Designing a nanobody against Thermotoga maritima protein OR38

A lone tyrosine supplies the only aromatic ring in a helical site on our target, protein OR38 from Thermotoga maritima. The rest of the site mixes aliphatic, polar and charged side chains.

Target sequence: MGSHQEYIKKVTDELKELIQNVNDDIKEVEKNPEDMEYWNKIYRLVHTMKEITETMGFSSVAKVLHTIMNLVDKMLNSEIKITSDLIDKVKKKLDMVTRELDKKVSGSYLVPR

Starting nanobody: QVQLQESGGGLVQAGGSLRLSCAASGTTSNLKGMGWYRQAPGKERELVAGILSGLFTRYADSVKGRFTISRDNAKNTVYLQMNSLKPEDTAVYYCAVTRYFPTDDVDEDAYWGQGTQVTVSS

The two are predicted to dock like this:
Amino acid sequence: MGSHQEYIKKVTDELKELIQNVNDDIKEVEKNPEDMEYWNKIYRLVHTMKEITETMGFSSVAKVLHTIMNLVDKMLNSEIKITSDLIDKVKKKLDMVTRELDKKVSGSYLVPR
Amino acid sequence: QVQLQESGGGLVQAGGSLRLSCAASGTTSNLKGMGWYRQAPGKERELVAGILSGLFTRYADSVKGRFTISRDNAKNTVYLQMNSLKPEDTAVYYCAVTRYFPTDDVDEDAYWGQGTQVTVSS
Repeated sequence: MGSHQEYIKKVTDELKELIQNVNDDIKEVEKNPEDMEYWNKIYRLVHTMKEITETMGFSSVAKVLHTIMNLVDKMLNSEIKITSDLIDKVKKKLDMVTRELDKKVSGSYLVPR
Repeated sequence: QVQLQESGGGLVQAGGSLRLSCAASGTTSNLKGMGWYRQAPGKERELVAGILSGLFTRYADSVKGRFTISRDNAKNTVYLQMNSLKPEDTAVYYCAVTRYFPTDDVDEDAYWGQGTQVTVSS
């Protein structure tokens, strides 16, 4: 059904815009890794994305977002040292989220065929 | 660079209804979250209702089933329809525009309206 595919596309597009906002905030923490204001902004965006993906039933995406959320939460609570390797890990997981979202659009199209 | 124009507050008897409006203008393209907060005298500001991109809504437990948030994307305006009002709803109501889905953890970079008084008499 075209309306179901269209709705999935709209949600995925919104999530990709949120990912772009996270990447913009990551550029700021790459400049100053101890800037907790920007880490809190990243946490809020990832939490929003996790809530959306849970509502949509995108379980694989929600699991990756949960992992990112836990890492950022540990940074915010000073439970883990913030390093360039850790920032790169967050970036790689965001790339994985993007790839999983693309599968949701493609899978919806292919499954109804 | 964002201007908010709030309207719709006032005095109403318990059981009555009010509709709040908040029109946003200026540079709003990445400000997908809009919401209403309220603050009663001597209390902390609390989220009443939030909307993200016209797709997702959130309500405080105390207003679920009575209040409805909506957004007119063309006018960049958020509305709060308040039904079955109670004296406990008396507060200054604030519109907010933000990058995030509104929560009780208030975004320090949010844009805020000036506030509009809602008074519910018994």

All structures and binding changes here come from computer prediction, not from the bench. Residues are numbered sequentially along each chain, without an antibody scheme. Mutations are always in the binder, and each variant is compared with the reference, the best design so far.

1. We begin with D to N at position 105 and D to E at position 107, in CDR3. The starting design has no reliable placement on the target, so their contacts are unknown. If these mutations are made, binding is likely to be comparable. Removing one charge and lengthening another side chain leaves the placement unsettled, and the start remains the reference.

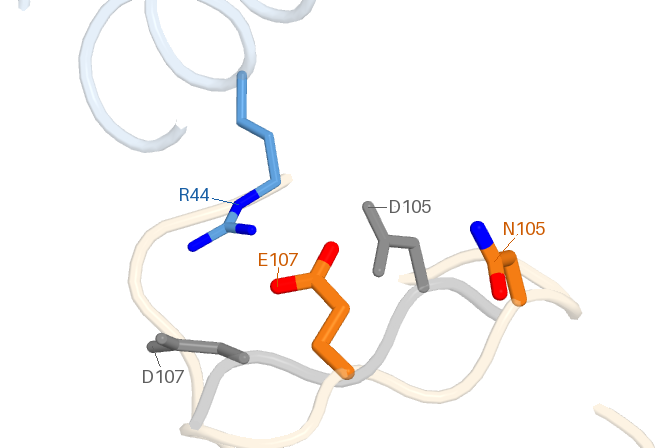
D to N at 105 and D to E at 107 with target R44, showing old side chains in gray, new ones in orange and target residues in blue. Each close-up shows one of several predicted models, with close polar atoms joined by dashes; only those that persist from model to model count as bonds in the text.

2. Next come L to F at position 55 in CDR2 and F to L at position 101 in CDR3, again without known contacts. The short version for this exchange: likely worse binding. No dependable structure explains why, and both mutations are dropped.

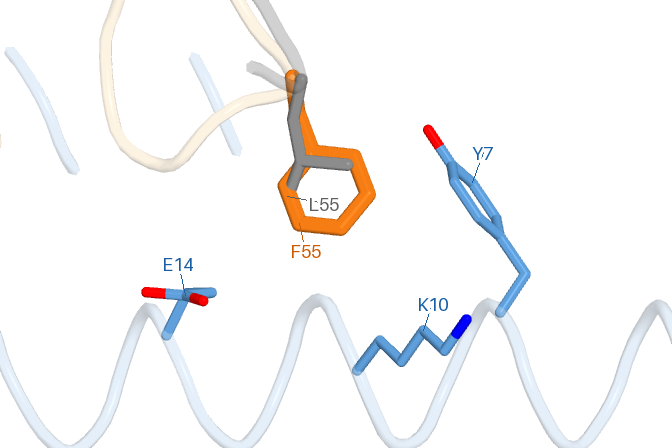
L to F at 55, with target Y7, K10 and E14.

3. This variant makes S to G at position 53 and T to D at position 103, whose contacts are also undefined. The pair seems to enhance predicted affinity and becomes the reference. The binder now has a definite placement, with G53 grazing target E14 and D103 forming a salt bridge to target R44. Either the charge pairing or glycine's small size and flexibility could be responsible.

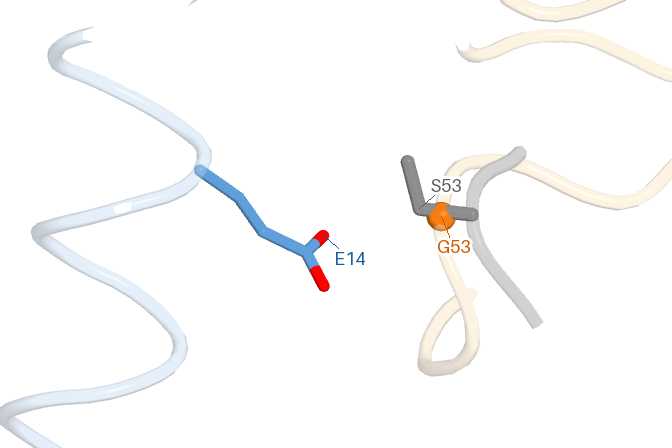
S to G at 53, with target E14.

4. Consider R to H at position 99 and D to W at position 107. Binder R99 pairs with target D25, hydrogen-bonds to the backbone of N21 and lies near the like-charged K41, while binder D107 brushes target R44. As a result of these mutations, much predicted affinity is lost. The variant cannot be placed reliably and is discarded. Histidine, shorter and mostly neutral, may fail to replace the salt bridge, or tryptophan may be too bulky.

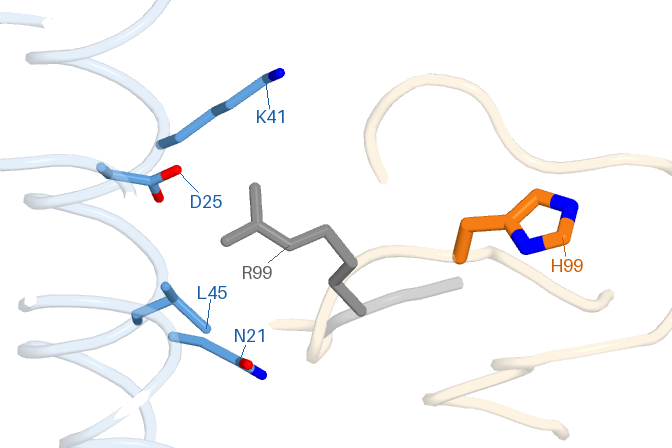
R to H at 99, with target N21, D25, K41 and L45.

5. In CDR2, take L to F at position 52 and L to Y at position 55. Binder L52 only skims target E14, T48 and I52, while L55 rests on target Y7, V11 and E14. If we introduce both, what we expect to see is tighter binding, and this becomes the reference. F52 lies against target L18, T48 and I52, and Y55 against target Y7 and K10. Elsewhere, R99 gains contact with target L45 and F101 a backbone hydrogen bond to target T48, while R99 loses its bond to target N21, and D103 and D105 theirs to target R44. Fuller packing plausibly outweighs those losses.

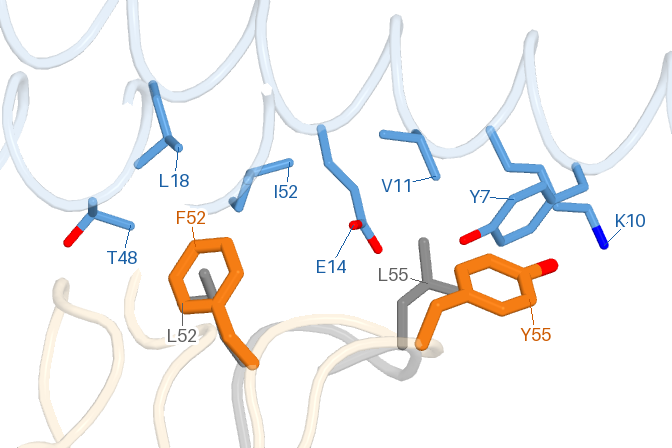
L to F at 52 and L to Y at 55, with target residues including Y7, K10, L18, T48 and I52.

6. Now try Y to H at position 55 and F to L at position 101. Y55 leans on target Y7 and K10, and F101 meets target T48 through packing and a backbone hydrogen bond. If these mutations are made, binding is likely to be far poorer. The placement becomes uncertain, perhaps because both side chains offer less surface, and the reference stands.

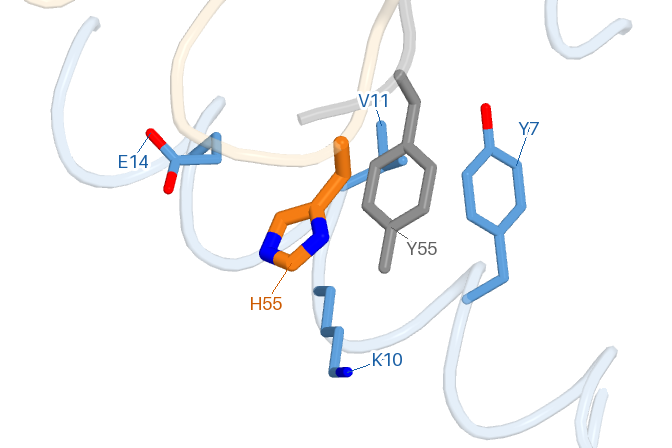
Y to H at 55, with target Y7, K10, V11 and E14.

7. Here K to Y at position 32, in CDR1, accompanies Y to L at position 55. K32 forms a salt bridge with target E17, and Y55 covers target Y7 and K10. The short version for this pair: likely worse binding. Y32 touches target E17 but cannot pair with its charge, and L55 reaches only target Y7. Either loss could matter, and neither mutation is kept.

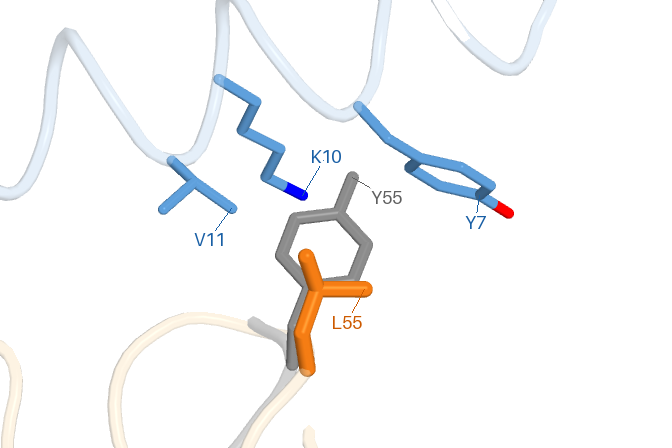
Y to L at 55, with target Y7, K10 and V11.

8. The mutations are G to N at position 53 and F to Q at position 56. G53 grazes target E14, and F56 sits on a largely nonpolar patch of target V11, I52, T55 and M56. Together they seem to diminish predicted affinity sharply. No trustworthy placement remains, and the variant is dropped. Polar glutamine probably suits that patch poorly, though asparagine may also crowd the loop.

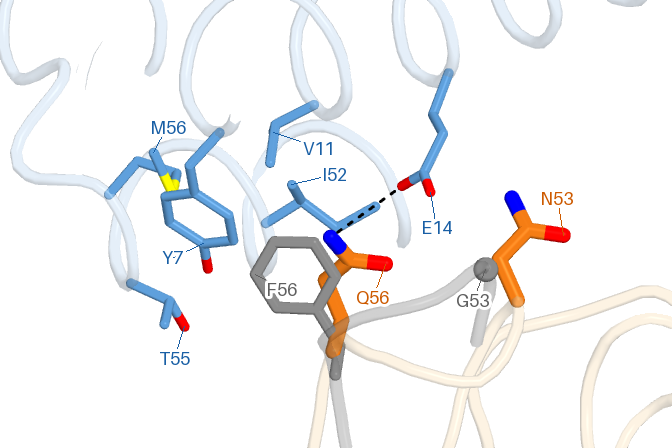
G to N at 53 and F to Q at 56, with target Y7, V11, E14, I52, T55 and M56.

9. Take F to I at position 52 and G to S at position 54. F52 contacts target L18, T48 and I52, and G54 makes a backbone hydrogen bond to target E14. As a result of these mutations, much predicted affinity is gained, giving a new reference. S54 keeps the backbone bond and adds a side-chain bond to target E14, while binder I52 retains target T48 and I52. In CDR1, N30 gains a backbone hydrogen bond to target N21, and K32 settles against target E17 and L18. The hydroxyl may anchor CDR2 while the smaller isoleucine lets CDR1 approach, but their effects cannot be separated.

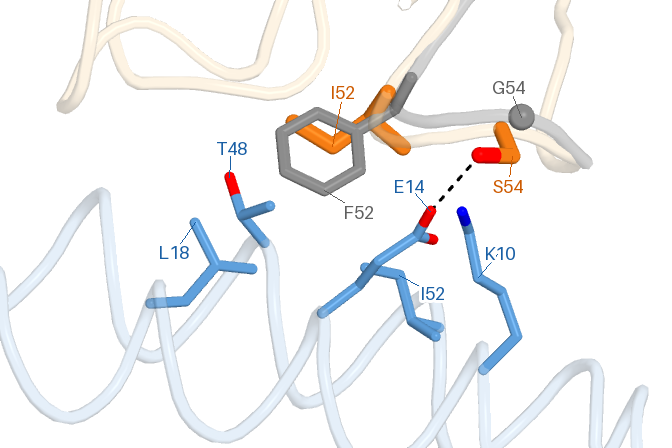
F to I at 52 and G to S at 54, with target K10, E14, L18, T48 and I52.

10. Next are S to R at position 54 and Y to E at position 100. S54 bonds twice to target E14, and Y100 lies on target R44 and L45. If we introduce both, what we expect to see is much looser binding, so neither is kept. Although the new charges look complementary, the binder loses its defined placement. Arginine may not fit where serine did, and glutamate may be unfavorable beside target L45.

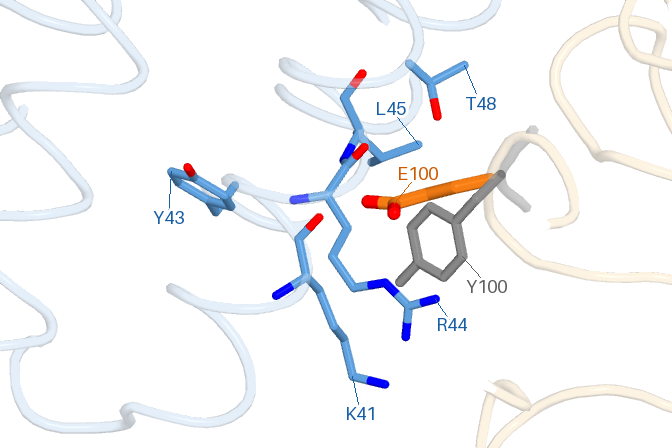
Y to E at 100, overlaid on the reference pose, with target K41, Y43, R44, L45 and T48.

11. In CDR3, try Y to T at position 100 and D to Y at position 107. Y100 rests on target R44 and L45, and D107 now forms a salt bridge with that arginine. If these mutations are made, binding is likely to be comparable, and the reference stays. T100 keeps both contacts, suggesting that a ring is dispensable here, and Y107 lies against target R44. Binder D105 loses its bond to R44, but binder D109 may compensate by pairing with that arginine and escaping the like charge of target E37.

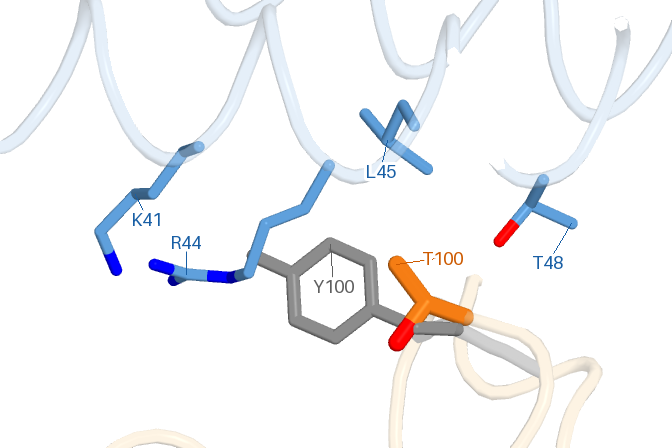
Y to T at 100, with target K41, R44, L45 and T48.

12. This variant makes Y to M at position 55 and F to Y at position 101. Y55 now covers target Y7, K10 and V11, while F101 contacts target T48 and E51. The short version for these mutations: likely much worse binding, and both are dropped. M55 keeps the same partners, but Y101 loses target E51. N30 loses its bond to target N21 and K32 its packing on target E17, although S54 gains a bond to target K10. These modest shifts do not fully explain so large a decline.

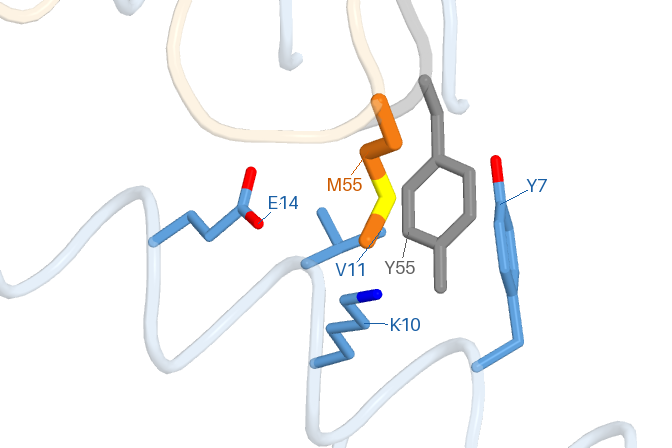
Y to M at 55, with target Y7, K10, V11 and E14.

13. Consider F to L at position 56 and F to H at position 101. F56 occupies the patch of target V11, I52, T55 and M56, and F101 lies over target T48 and E51. The pair seems to diminish predicted affinity greatly and is rejected. With no reliable placement, we can only infer that leucine underfills the patch, that histidine is too polar, or both.

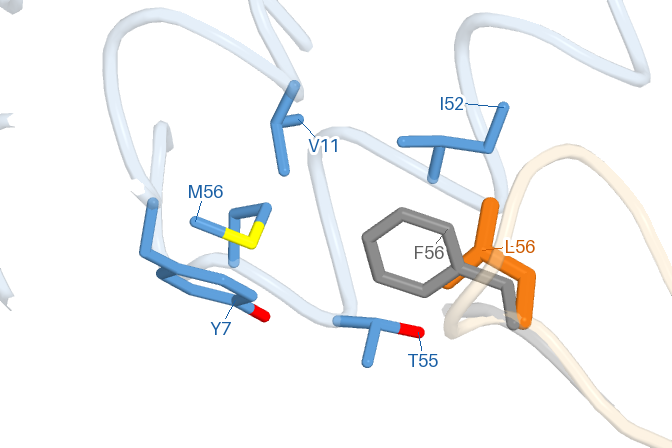
F to L at 56, overlaid on the reference pose, with target Y7, V11, I52, T55 and M56.

14. Now take G to S at position 53 and Y to L at position 55. G53 scarcely meets target E14, and Y55 spans target Y7, K10 and V11. As a result of these mutations, a great deal of predicted affinity is lost, and the reference holds. S53 presses on target E14, and L55 misses target V11. S54 loses both bonds to E14, and N30 its bond to target N21. A side chain at 53 may disrupt its neighbor's bonding, though leucine could share the blame.

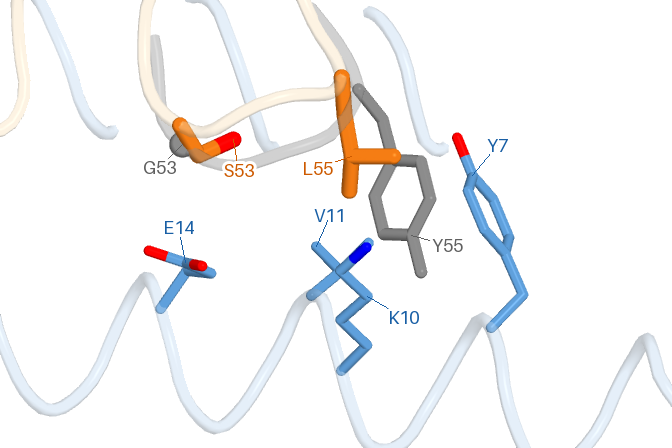
G to S at 53 and Y to L at 55, with target Y7, K10, V11 and E14.

15. The mutations are R to N at position 58 and D to W at position 107. The old residues form salt bridges with target E51 and R44, respectively. If we introduce both, what we expect to see is far looser binding. The variant has no settled placement and is dropped. Since tyrosine at 107 is tolerated in variant 11, losing R58 or adding tryptophan's bulk seems a likelier cause than losing the aspartate.

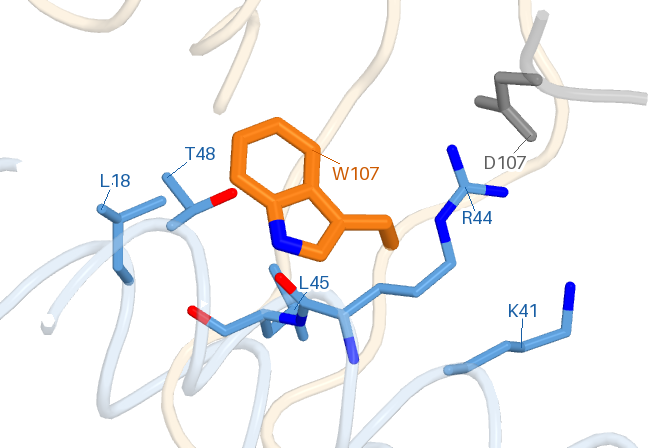
D to W at 107, overlaid on the reference pose, with target L18, K41, R44, L45 and T48.

16. Here Y to D at position 55 accompanies F to P at position 101. Y55 contacts target Y7, K10 and V11, and F101 contacts target T48 and E51, with a backbone hydrogen bond to the threonine. If these mutations are made, binding is likely to be much poorer. The placement is again uncertain, and neither is kept. Beyond the loss of two rings, aspartate may repel target E14, and proline may distort the CDR3 backbone.

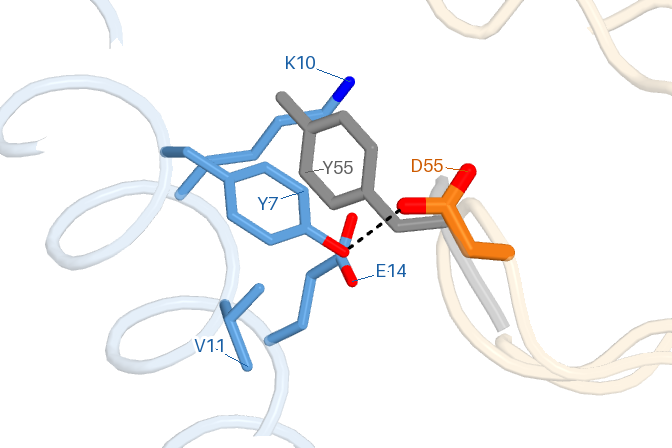
Y to D at 55, with target Y7, K10, V11 and E14.

The best design is variant 9, predicted to bind far better than the start and with a confidently modelled interface. Overall it carries L to I at position 52, S to G at 53, G to S at 54, L to Y at 55 and T to D at 103.

Final nanobody: QVQLQESGGGLVQAGGSLRLSCAASGTTSNLKGMGWYRQAPGKERELVAGIIGSYFTRYADSVKGRFTISRDNAKNTVYLQMNSLKPEDTAVYYCAVTRYFPDDDVDEDAYWGQGTQVTVSS

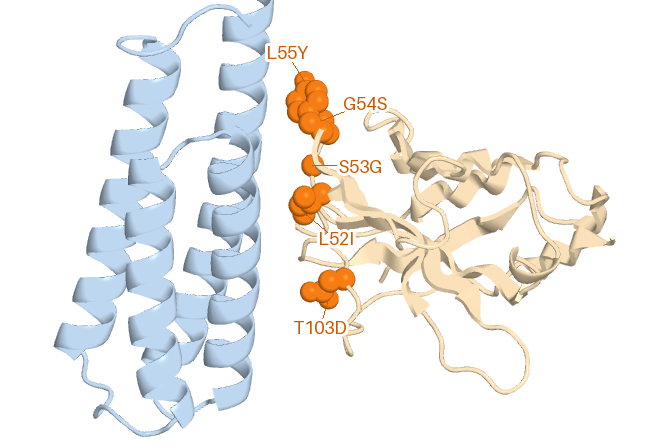
The final complex, with the target in pale blue, the binder in pale orange and side chains that differ from the start as orange spheres.

What does this target want from a binder? The predictions favor a closely fitted CDR2: isoleucine at 52 against target T48 and I52, glycine at 53, and a small hydrogen-bond donor, serine, at 54 for target E14. They also favor three aromatic residues: Y55 over target Y7, K10 and V11, F56 on the nonpolar patch, and F101 against target T48 and E51. Around these, binder K32, R58, R99 and D107 pair with target E17, E51, D25 and R44, respectively. Positions 100 and 107 allow some freedom, accepting threonine and tyrosine together.

The predictions disfavor replacing those three rings, adding bulk at 53 or 54, removing the positive charge at 32, 58 or 99, and placing glutamate at 100 or tryptophan at 107. Because every variant carries two mutations, each single-position preference remains an inference.